# Shaping a nanobody against shikimate kinase

The starting design is a 115-residue nanobody with no reliably predicted way of sitting on its target, shikimate kinase from Spirochaetales. All structures and outcomes here are computed, not measured.

Target sequence: MMKEYLFFCGIKHCGKTTLGKIIADMMGCKCIDNDDLAYALMEGYPSIRTFFREQGKQAFMEKEVEGLRLFLQENKEPCIVSLGGGACDNEPLMELIKYYGKSVYLKVSEQVLLKRILVDGVPPFLDVSDPKGSFSRLYAIRNECYGKKCDIVVNLPDYPDVQDTARYLFARL

Starting nanobody: QLQLVESGGGLVQAGGSMRLSCAASRNIDYDYPGWHRQAPGKQRELVAKILIEVLLYADSVKGRFTISRDNTKNTVYLQMNSLKVEDTAVYYCAALDTRYKRRYWGQGTQVTVSS

Backbone model:
């Protein structure tokens, strides 16, 4: 029986949700953002950021797993799920998805990602005094983690038209 | 901005039924709509929620309450059967606006279950 989910993984700004929606439309299925499933279970919190600050990383990762598990147990039609940027740190999450389909690391070059990330200034997760150096260290850690844990790795080009990037990705799934 | 308007609350005898409606100002198919309630002196609690195609219920209402939606009317319903005095609360419609990653609430509607 050929049916399985595709779980899109990668560093923030790699295009998981944008490309996921385009490919889901091409395939006639849904694209679901796991952050939204997790946030739907964070009762009494005005944002994920507030939940993370008050309850911590472990509690956040538990909501990631709980939200996805509930969805996967009841949903009948395989679809595309974009995982949060820190998903590779969540071992229970990475084990859960193996039962339902394949993980796909959307790998974008460090230079391209840094350019995308800095569009609106240096974000809080980078060292303001050395944004390039701090991103290079983050990239190395995340690239190794996703490269080891994901079933499929796709080196994405930086095409001007995202539709061309989506067609490139689709051909390699 | 997303607006949510509840209706259908009121006074009902224990054992009775009531249906709540929540009209949304736009399509909320992917905004995980649901119902919460707050009894006097207690914290607001989840009653029922729609996660895409998954229906979630608090244990206290399973088998008695049914959440549903009409996407053509941007409306979410809560059918409440076999009502108990303990179900007395203000009932709030909520949705997660996934475009802005923010939860929105309606004004609330009072449900009072008399013995």
């Amino acid at each position: 029986m050929m049916k399985e989910y595709l779980f899109f993984c990668g560093i923030k700004h790699c295009g998981k949700t944008t490309l996921g929606k385009i490919i889901a439309d091409m395939m006639g299925c849904k694209c679901i953002d796991n952050d939204d499933l997790a946030y739907a279970l964070m009762e009494g919190y005005p944002s994920i950021r507030t939940f993370f600050r008050e309850q911590g990383k472990q509690a956040f990762m538990e909501k990631e797993v709980e939200g996805l598990r509930l969805f996967l147990q009841e949903n009948k039609e395989p679809c595309i799920v974009s995982l949060g940027g820190g998903a590779c740190d969540n071992e229970p999450l990475m084990e859960l998805i193996k039962y339902y389909g394949k993980s796909v690391y959307l790998k974008v070059s460090e230079q391209v990602l840094l350019k995308r990330i800095l569009v609106d200034g240096v974000p809080p997760f980078l060292d303001v005094s050395d944004p390039k150096g701090s991103f290079s260290r983050l990239y190395a850690i995340r690239n190794e983690c996703y490269g080891k844990k994901c079933d499929i790795v796709v080196n994405l080009p930086d095409y001007p038209d995202v539709q061309d990037t989506a067609r490139y990705l689709f051909a390699r799934l | 901005q997303l607006q949510l308007v509840e209706s259908g609350g009121g006074l009902v005898q224990a054992g009775g039924s009531m249906r709540l409606s929540c009209a949304a100002s736009r399509n909320i198919d992917y905004d995980y709509p649901g119902w919460h309630r707050q009894a006097p002196g207690k914290q607001r609690e989840l009653v029922a929620k729609i996660l895409i195609e998954v229906l979630l219920y608090a244990d206290s209402v399973k088998g008695r309450f049914t959440i549903s939606r009409d996407n053509t009317k941007n409306t979410v319903y809560l059918q409440m059967n076999s009502l108990k005095v303990e179900d007395t609360a203000v009932y709030y419609c909520a949705a997660l606006d996934t475009r802005y990653k923010r939860r929105y609430w309606g004004q609330g509607t009072q449900v009072t279950v008399s013995s």

Each mutant is built on, and compared with, the best design so far, called the template. Swaps are always in the binder, whose three binding loops are CDR1, CDR2 and CDR3. Numbering runs sequentially along each chain, without an antibody scheme.

## Across the three loops

T98R replaces a small CDR3 threonine, which has no assignable contacts, with a long, positive arginine. Does this mutant bind less well than the template?

Prediction: Yes, less well. Neither design has a dependable pose, so contacts cannot explain the drop.

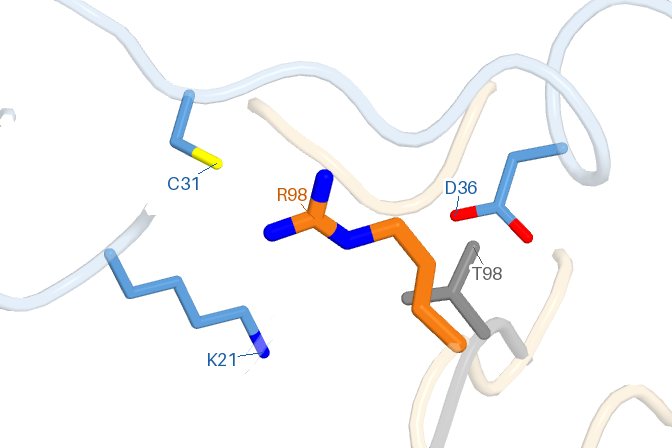
T98R near target Lys21, Cys31 and Asp36, with the old side chain gray, the new one orange and target residues blue. Each close-up shows one of several predicted models, with close polar atoms joined by dashes; only those that persist from model to model count as bonds in the text.

Y32R trades an aromatic ring in CDR1, also without known partners, for a positive charge. What does it do to affinity?

Prediction: It lowers it. The binder's placement remains uncertain, as does the cause.

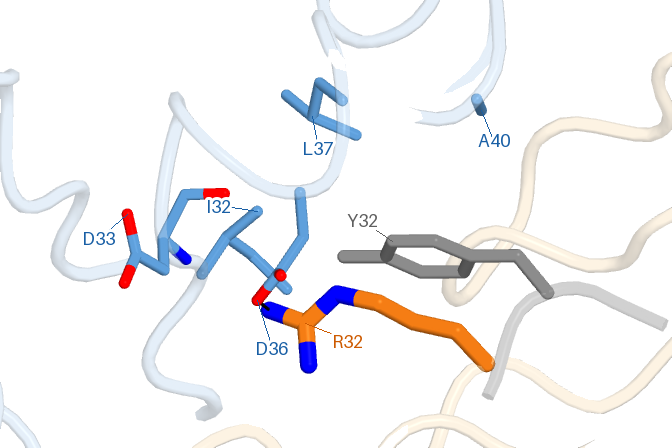
Y32R with target Asp36, Leu37 and Ala40.

Y32A+E53T+L96T+T98N removes that ring, takes a charge out of CDR2 and makes CDR3 more polar, all at positions with no established contacts. Does it hurt binding?

Prediction: Yes, binding suffers. No clear pose emerges, and no single swap can be blamed.

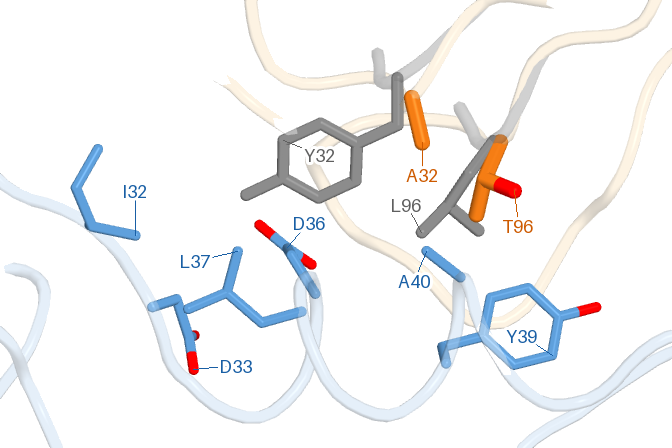
Y32A and L96T with target Asp36, Leu37, Tyr39 and Ala40.

L51P puts proline in place of a CDR2 leucine whose partners are undefined. How does its affinity compare with the template's?

Prediction: It falls short. Proline restricts the backbone and might distort the loop, though there is no trustworthy pose to check.

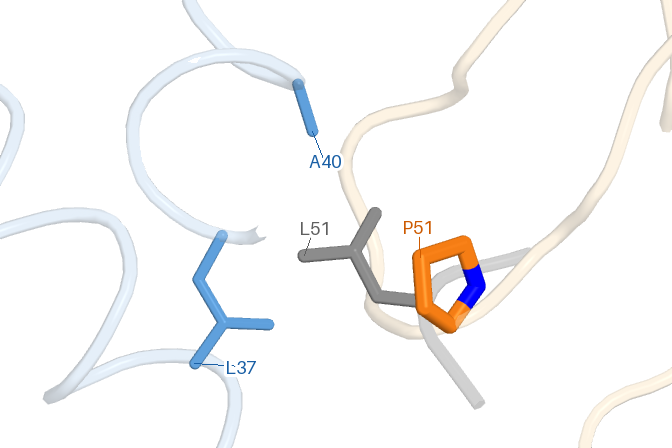
L51P with target Leu37 and Ala40.

V54I adds one carbon to a CDR2 valine, likewise without a known partner. How is the favourability of binding affected?

Prediction: It goes down. With the binder still unplaced, the reason is unclear.

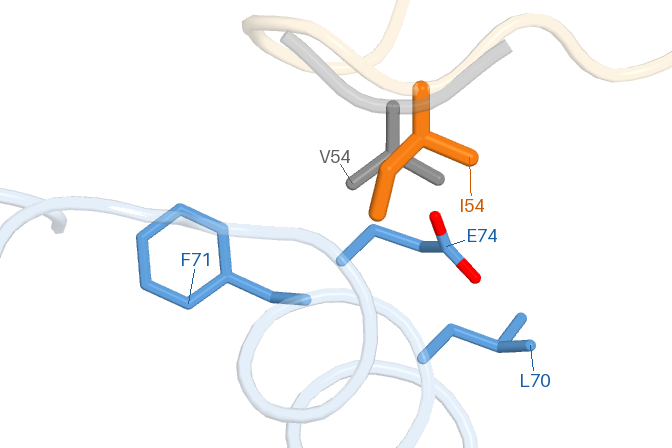
V54I with target Leu70, Phe71 and Glu74.

E53V exchanges a negative CDR2 glutamate, with no assignable contacts, for a small hydrophobic valine. Is it harmful or helpful to the complex?

Prediction: Helpful. The binder now takes a definite pose, with Val53 against target Glu74 and Asn75. Removing a negative charge beside Glu74 probably relieves repulsion, while valine offers a compact packing surface. E53V joins the template.

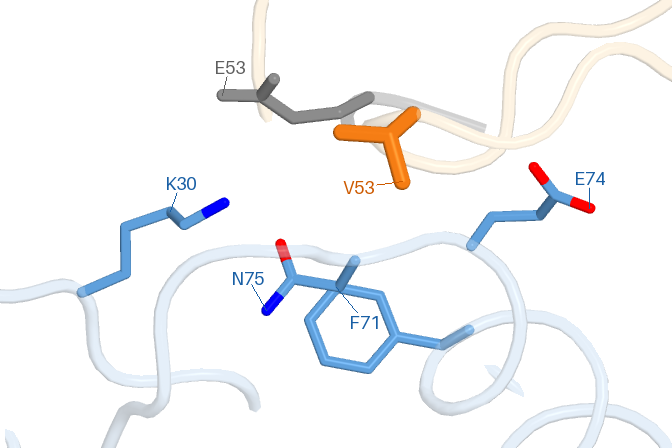
E53V with target Lys30, Phe71, Glu74 and Asn75.

## Hydrophobic contacts of CDR2 and CDR3

I52L moves the branch point of binder Ile52, which rests on target Ile32 and Phe71. Does this mutant bind less well than the template?

Prediction: No, about as well. Leu52 keeps both partners and adds target Leu37, while binder Leu51 shifts from target Leu41 to Leu37. This greasy patch seems to accept either isomer. The template keeps Ile52.

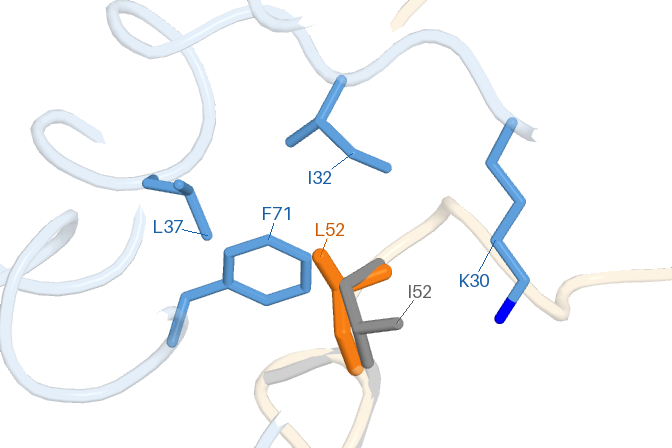
I52L with target Ile32, Leu37 and Phe71.

L96I makes the reverse exchange in CDR3, where binder Leu96 lies against target Tyr39. What happens to affinity?

Prediction: It rises. Ile96 holds on to Tyr39 and also reaches target Ala40. Branching closer to the backbone may fit this turn of helix more snugly. L96I is carried forward.

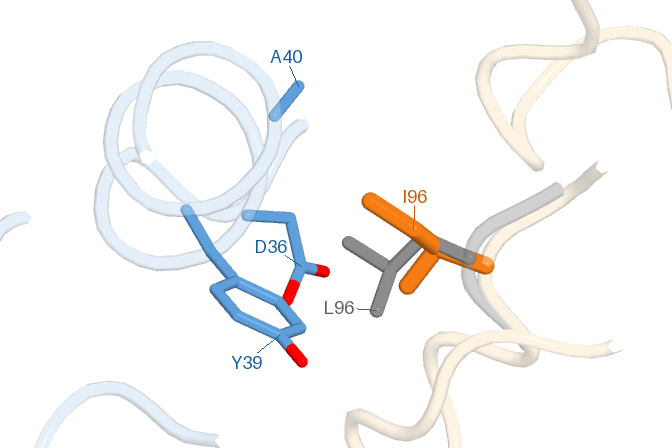
L96I with target Asp36, Tyr39 and Ala40.

D29T+L51I+I52L+R102T alters all three loops. Binder Asp29 has no lasting contact, Leu51 touches target Leu41, Ile52 meets target Ile32 and Phe71, and Arg102 grazes target Tyr39. Does the combination hurt binding?

Prediction: Yes, it does. Ile51 moves to target Ala40, while the other swapped positions keep their contact patterns. Binder Tyr30 leaves target Ile32, and binder Arg103 loses its hydrogen bond to the backbone of target Tyr39. These shifts may contribute, but the swaps' effects cannot be separated.

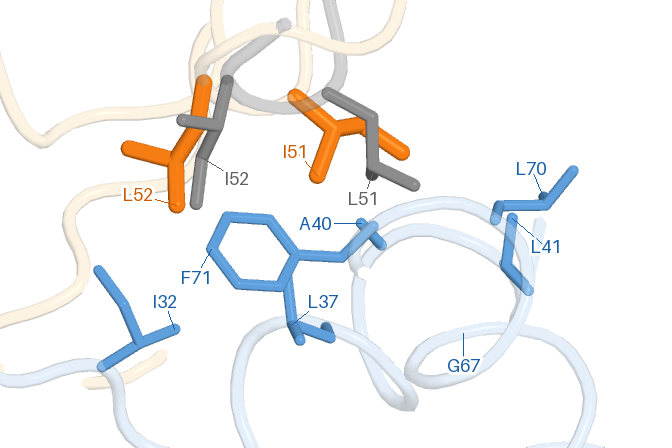
I52L and L51I with target Ile32, Ala40, Leu41 and Phe71.

## Along the target helix from Asp35 to Leu41

Y32F removes the hydroxyl from binder Tyr32, which lies across target Asp36, Leu37 and Ala40. How does this mutant's affinity compare with the template's?

Prediction: It matches closely. Phe32 covers the same residues, although binder Leu51 loses touch with target Leu41. The ring appears to matter more than its hydroxyl. The template keeps tyrosine.

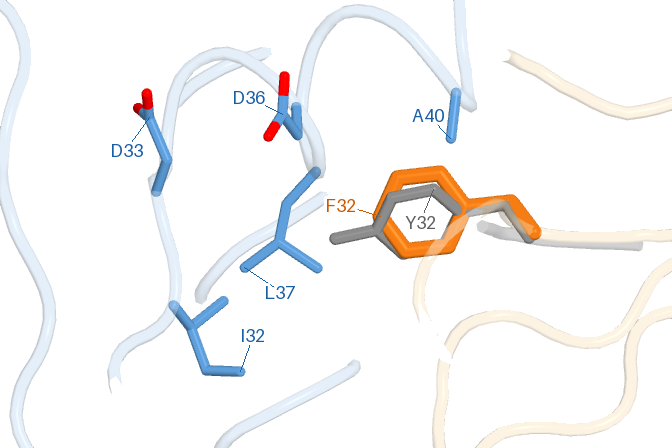
Y32F with target Asp36, Leu37 and Ala40.

K101Y puts a neutral aromatic in place of CDR3 Lys101, which forms salt bridges with target Asp33 and Asp36. How does the favourability of binding change?

Prediction: It drops sharply. The binder no longer has a reliable pose. Tyrosine cannot balance the aspartates' negative charge, suggesting that the salt bridges help anchor the complex.

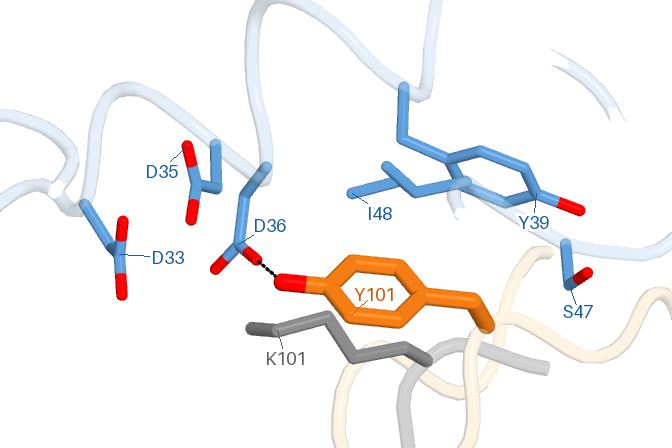
K101Y with target Asp33, Asp35 and Asp36.

Y32R comes up again, now in a template where binder Tyr32 sits on target Asp36, Leu37 and Ala40. Is it harmful or helpful here?

Prediction: Very harmful. The defined pose disappears. Despite the acidic target residues nearby, a flexible, charged arginine is probably a poor cover for the nonpolar leucine and alanine.

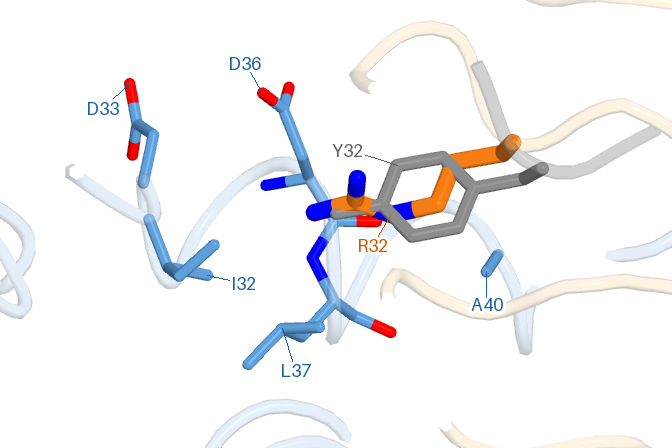
Y32R with target Asp33, Asp36, Leu37 and Ala40.

R103W gives CDR3 a broad aromatic where Arg103 hydrogen-bonds to the backbone of target Tyr39 and Met42. Does this mutant bind less well?

Prediction: No, about equally well. Trp103 leans on target Tyr39 and Ala40, and binder Ile52 picks up target Lys30. New packing plausibly offsets the lost hydrogen bonds. The template keeps Arg103.

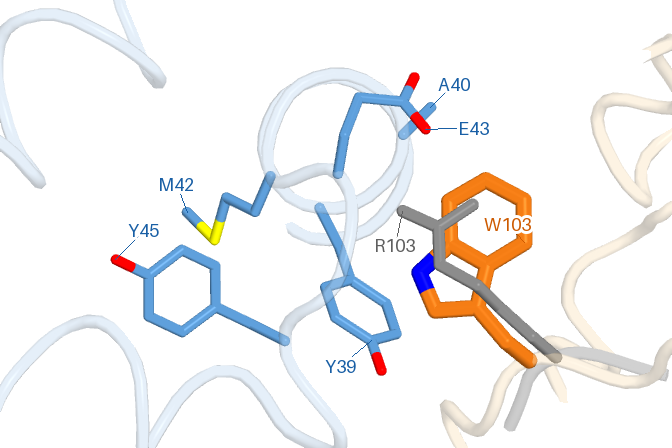
R103W with target Tyr39, Ala40 and Met42.

Y32W enlarges the binder ring that covers target Asp36, Leu37 and Ala40. What does it do to affinity?

Prediction: It lowers it greatly. The binder can no longer be placed with confidence. Since phenylalanine is tolerated, the likely problem is that tryptophan's fused rings are too bulky for this spot.

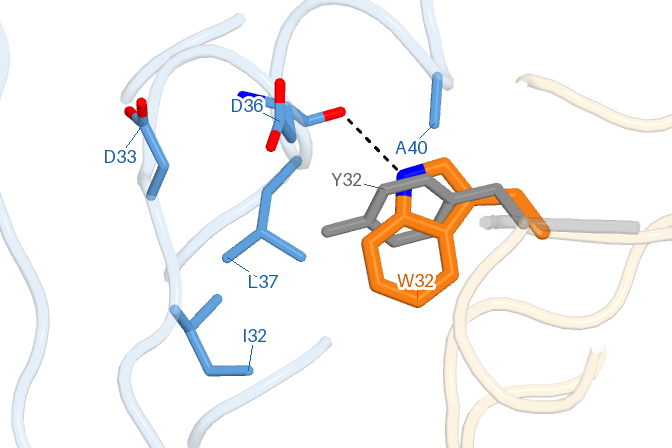
Y32W with target Asp36, Leu37 and Ala40.

## CDR2 and neighbouring CDR1

L51V shortens the binder leucine that reaches target Leu41. Does it hurt binding?

Prediction: Yes, badly. Val51 touches target Ala40 instead. In CDR3, Ile96 loses that alanine, and Arg103 loses its hydrogen bonds to the backbone of target Tyr39 and Met42. The shorter side chain may change how the whole binder is seated.

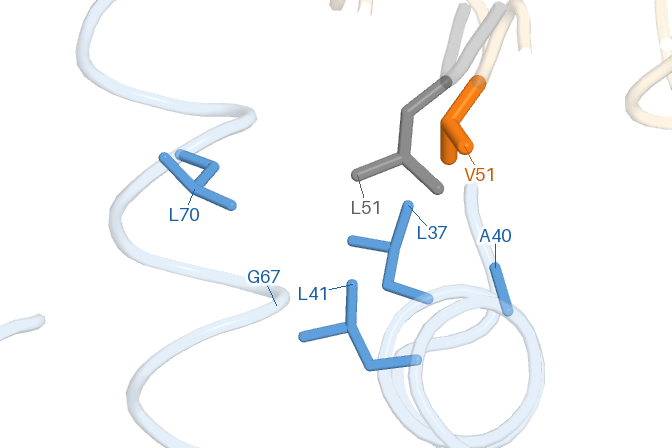
L51V with target Leu37, Ala40 and Leu41.

V53M puts a longer, flexible side chain where binder Val53 meets target Glu74 and Asn75. How does its affinity compare with the template's?

Prediction: It falls far short. Met53 keeps both partners and adds target Phe71, but binder Leu51 parts from target Leu41. The extra length may displace the loop, although that lost contact alone is not enough to explain it, since neutral mutants lose it too.

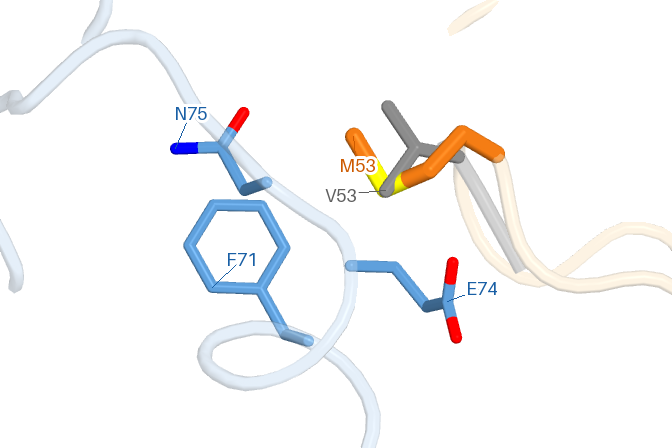
V53M with target Phe71, Glu74 and Asn75.

V53D replaces the same valine, beside target Glu74 and Asn75, with a similarly sized acid. How is the favourability of binding affected?

Prediction: It goes down. Asp53 only brushes target Lys30 and Asn75. Binder Lys49 gains contact with target Ala40, while binder Leu51 loses target Leu41. As with the original glutamate, repulsion from Glu74 is a likely cause.

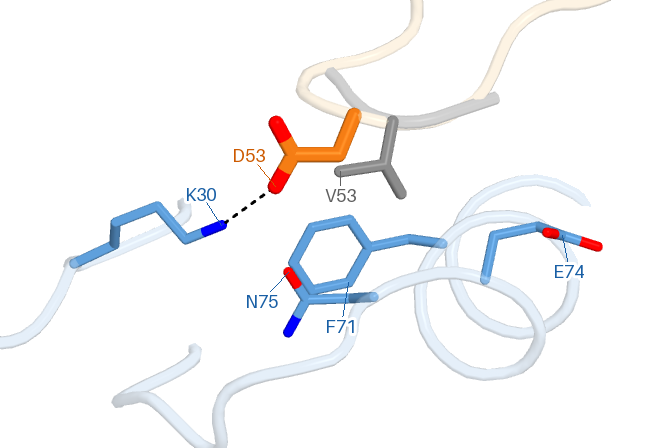
V53D with target Lys30, Glu74 and Asn75.

I28F+P33A+L51I+I52L changes CDR1 and CDR2 together. Binder Ile28 and Pro33 make no persistent target contact, Leu51 touches target Leu41, and Ile52 rests on target Ile32 and Phe71. Is the set harmful or helpful?

Prediction: Very helpful, and it becomes the template. Ile51 spans target Ala40 and Leu41, Leu52 retains its position's partners, and Phe28 and Ala33 still make no lasting contact. The backbone of binder Arg103 gains a hydrogen bond to target Tyr39, while binder Tyr30 leaves target Lys30 and Ile32.

The CDR1 swaps might reshape their loop and help indirectly, but no swap earns individual credit. I52L alone is predicted to be neutral in an earlier template, and L51I+I52L also appears in a mutant that fares worse.

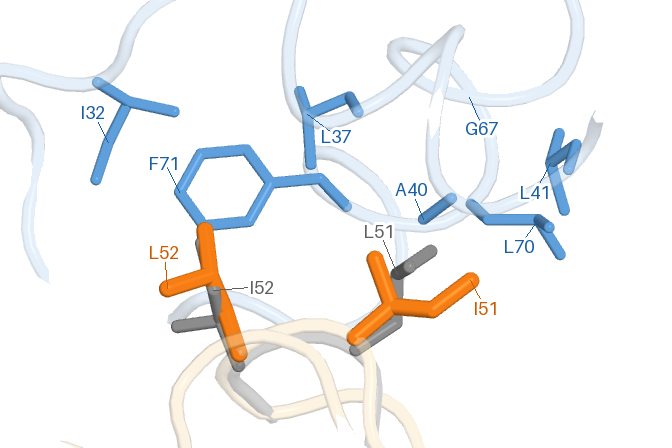
L51I and I52L with target Ile32, Ala40, Leu41 and Phe71.

## The whole interface

The best design carries I28F+P33A+L51I+I52L+E53V+L96I. It has a confidently modelled interface and is predicted to bind far better than the starting nanobody.

Final sequence: QLQLVESGGGLVQAGGSMRLSCAASRNFDYDYAGWHRQAPGKQRELVAKIILVVLLYADSVKGRFTISRDNTKNTVYLQMNSLKVEDTAVYYCAAIDTRYKRRYWGQGTQVTVSS

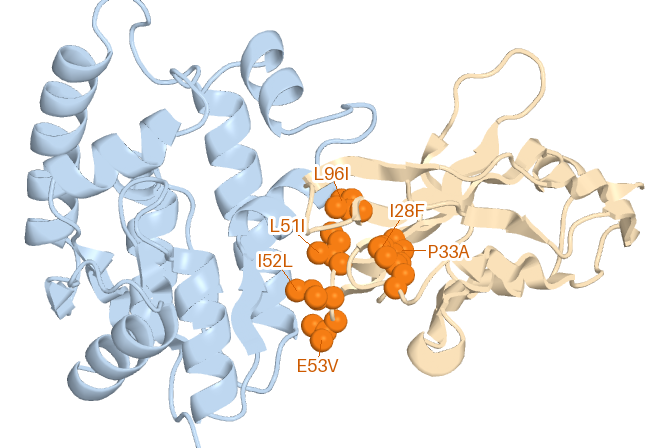
The final complex, with the target pale blue, the binder pale orange and side chains that differ from the start as orange spheres.

Along the target's Asp35 to Leu41 helix, the predictions favor a single aromatic ring at binder position 32, isoleucine at 96 against target Tyr39 and Ala40, and lysine at 101 to pair with target Asp33 and Asp36. Binder Thr98 also rests on Asp36. Position 103 accepts either arginine, which in the final design hydrogen-bonds to the target backbone at Tyr39, Met42 and Tyr45, or tryptophan, which packs instead. Binder His36 and Lys49 engage target Glu43 through a hydrogen bond and a salt bridge, respectively, though neither is tested by a swap.

In CDR2, the predictions favor closely sized hydrophobic side chains: leucine or, in the final combination, isoleucine at 51 to reach target Leu41; either isomer at 52 against target Ile32 and Phe71; and valines at 53 and 54 beside target Glu74. They disfavor proline or valine at 51, an acid or a long methionine at 53, arginine or tryptophan at 32, and trading the positive charge at 101 for tyrosine.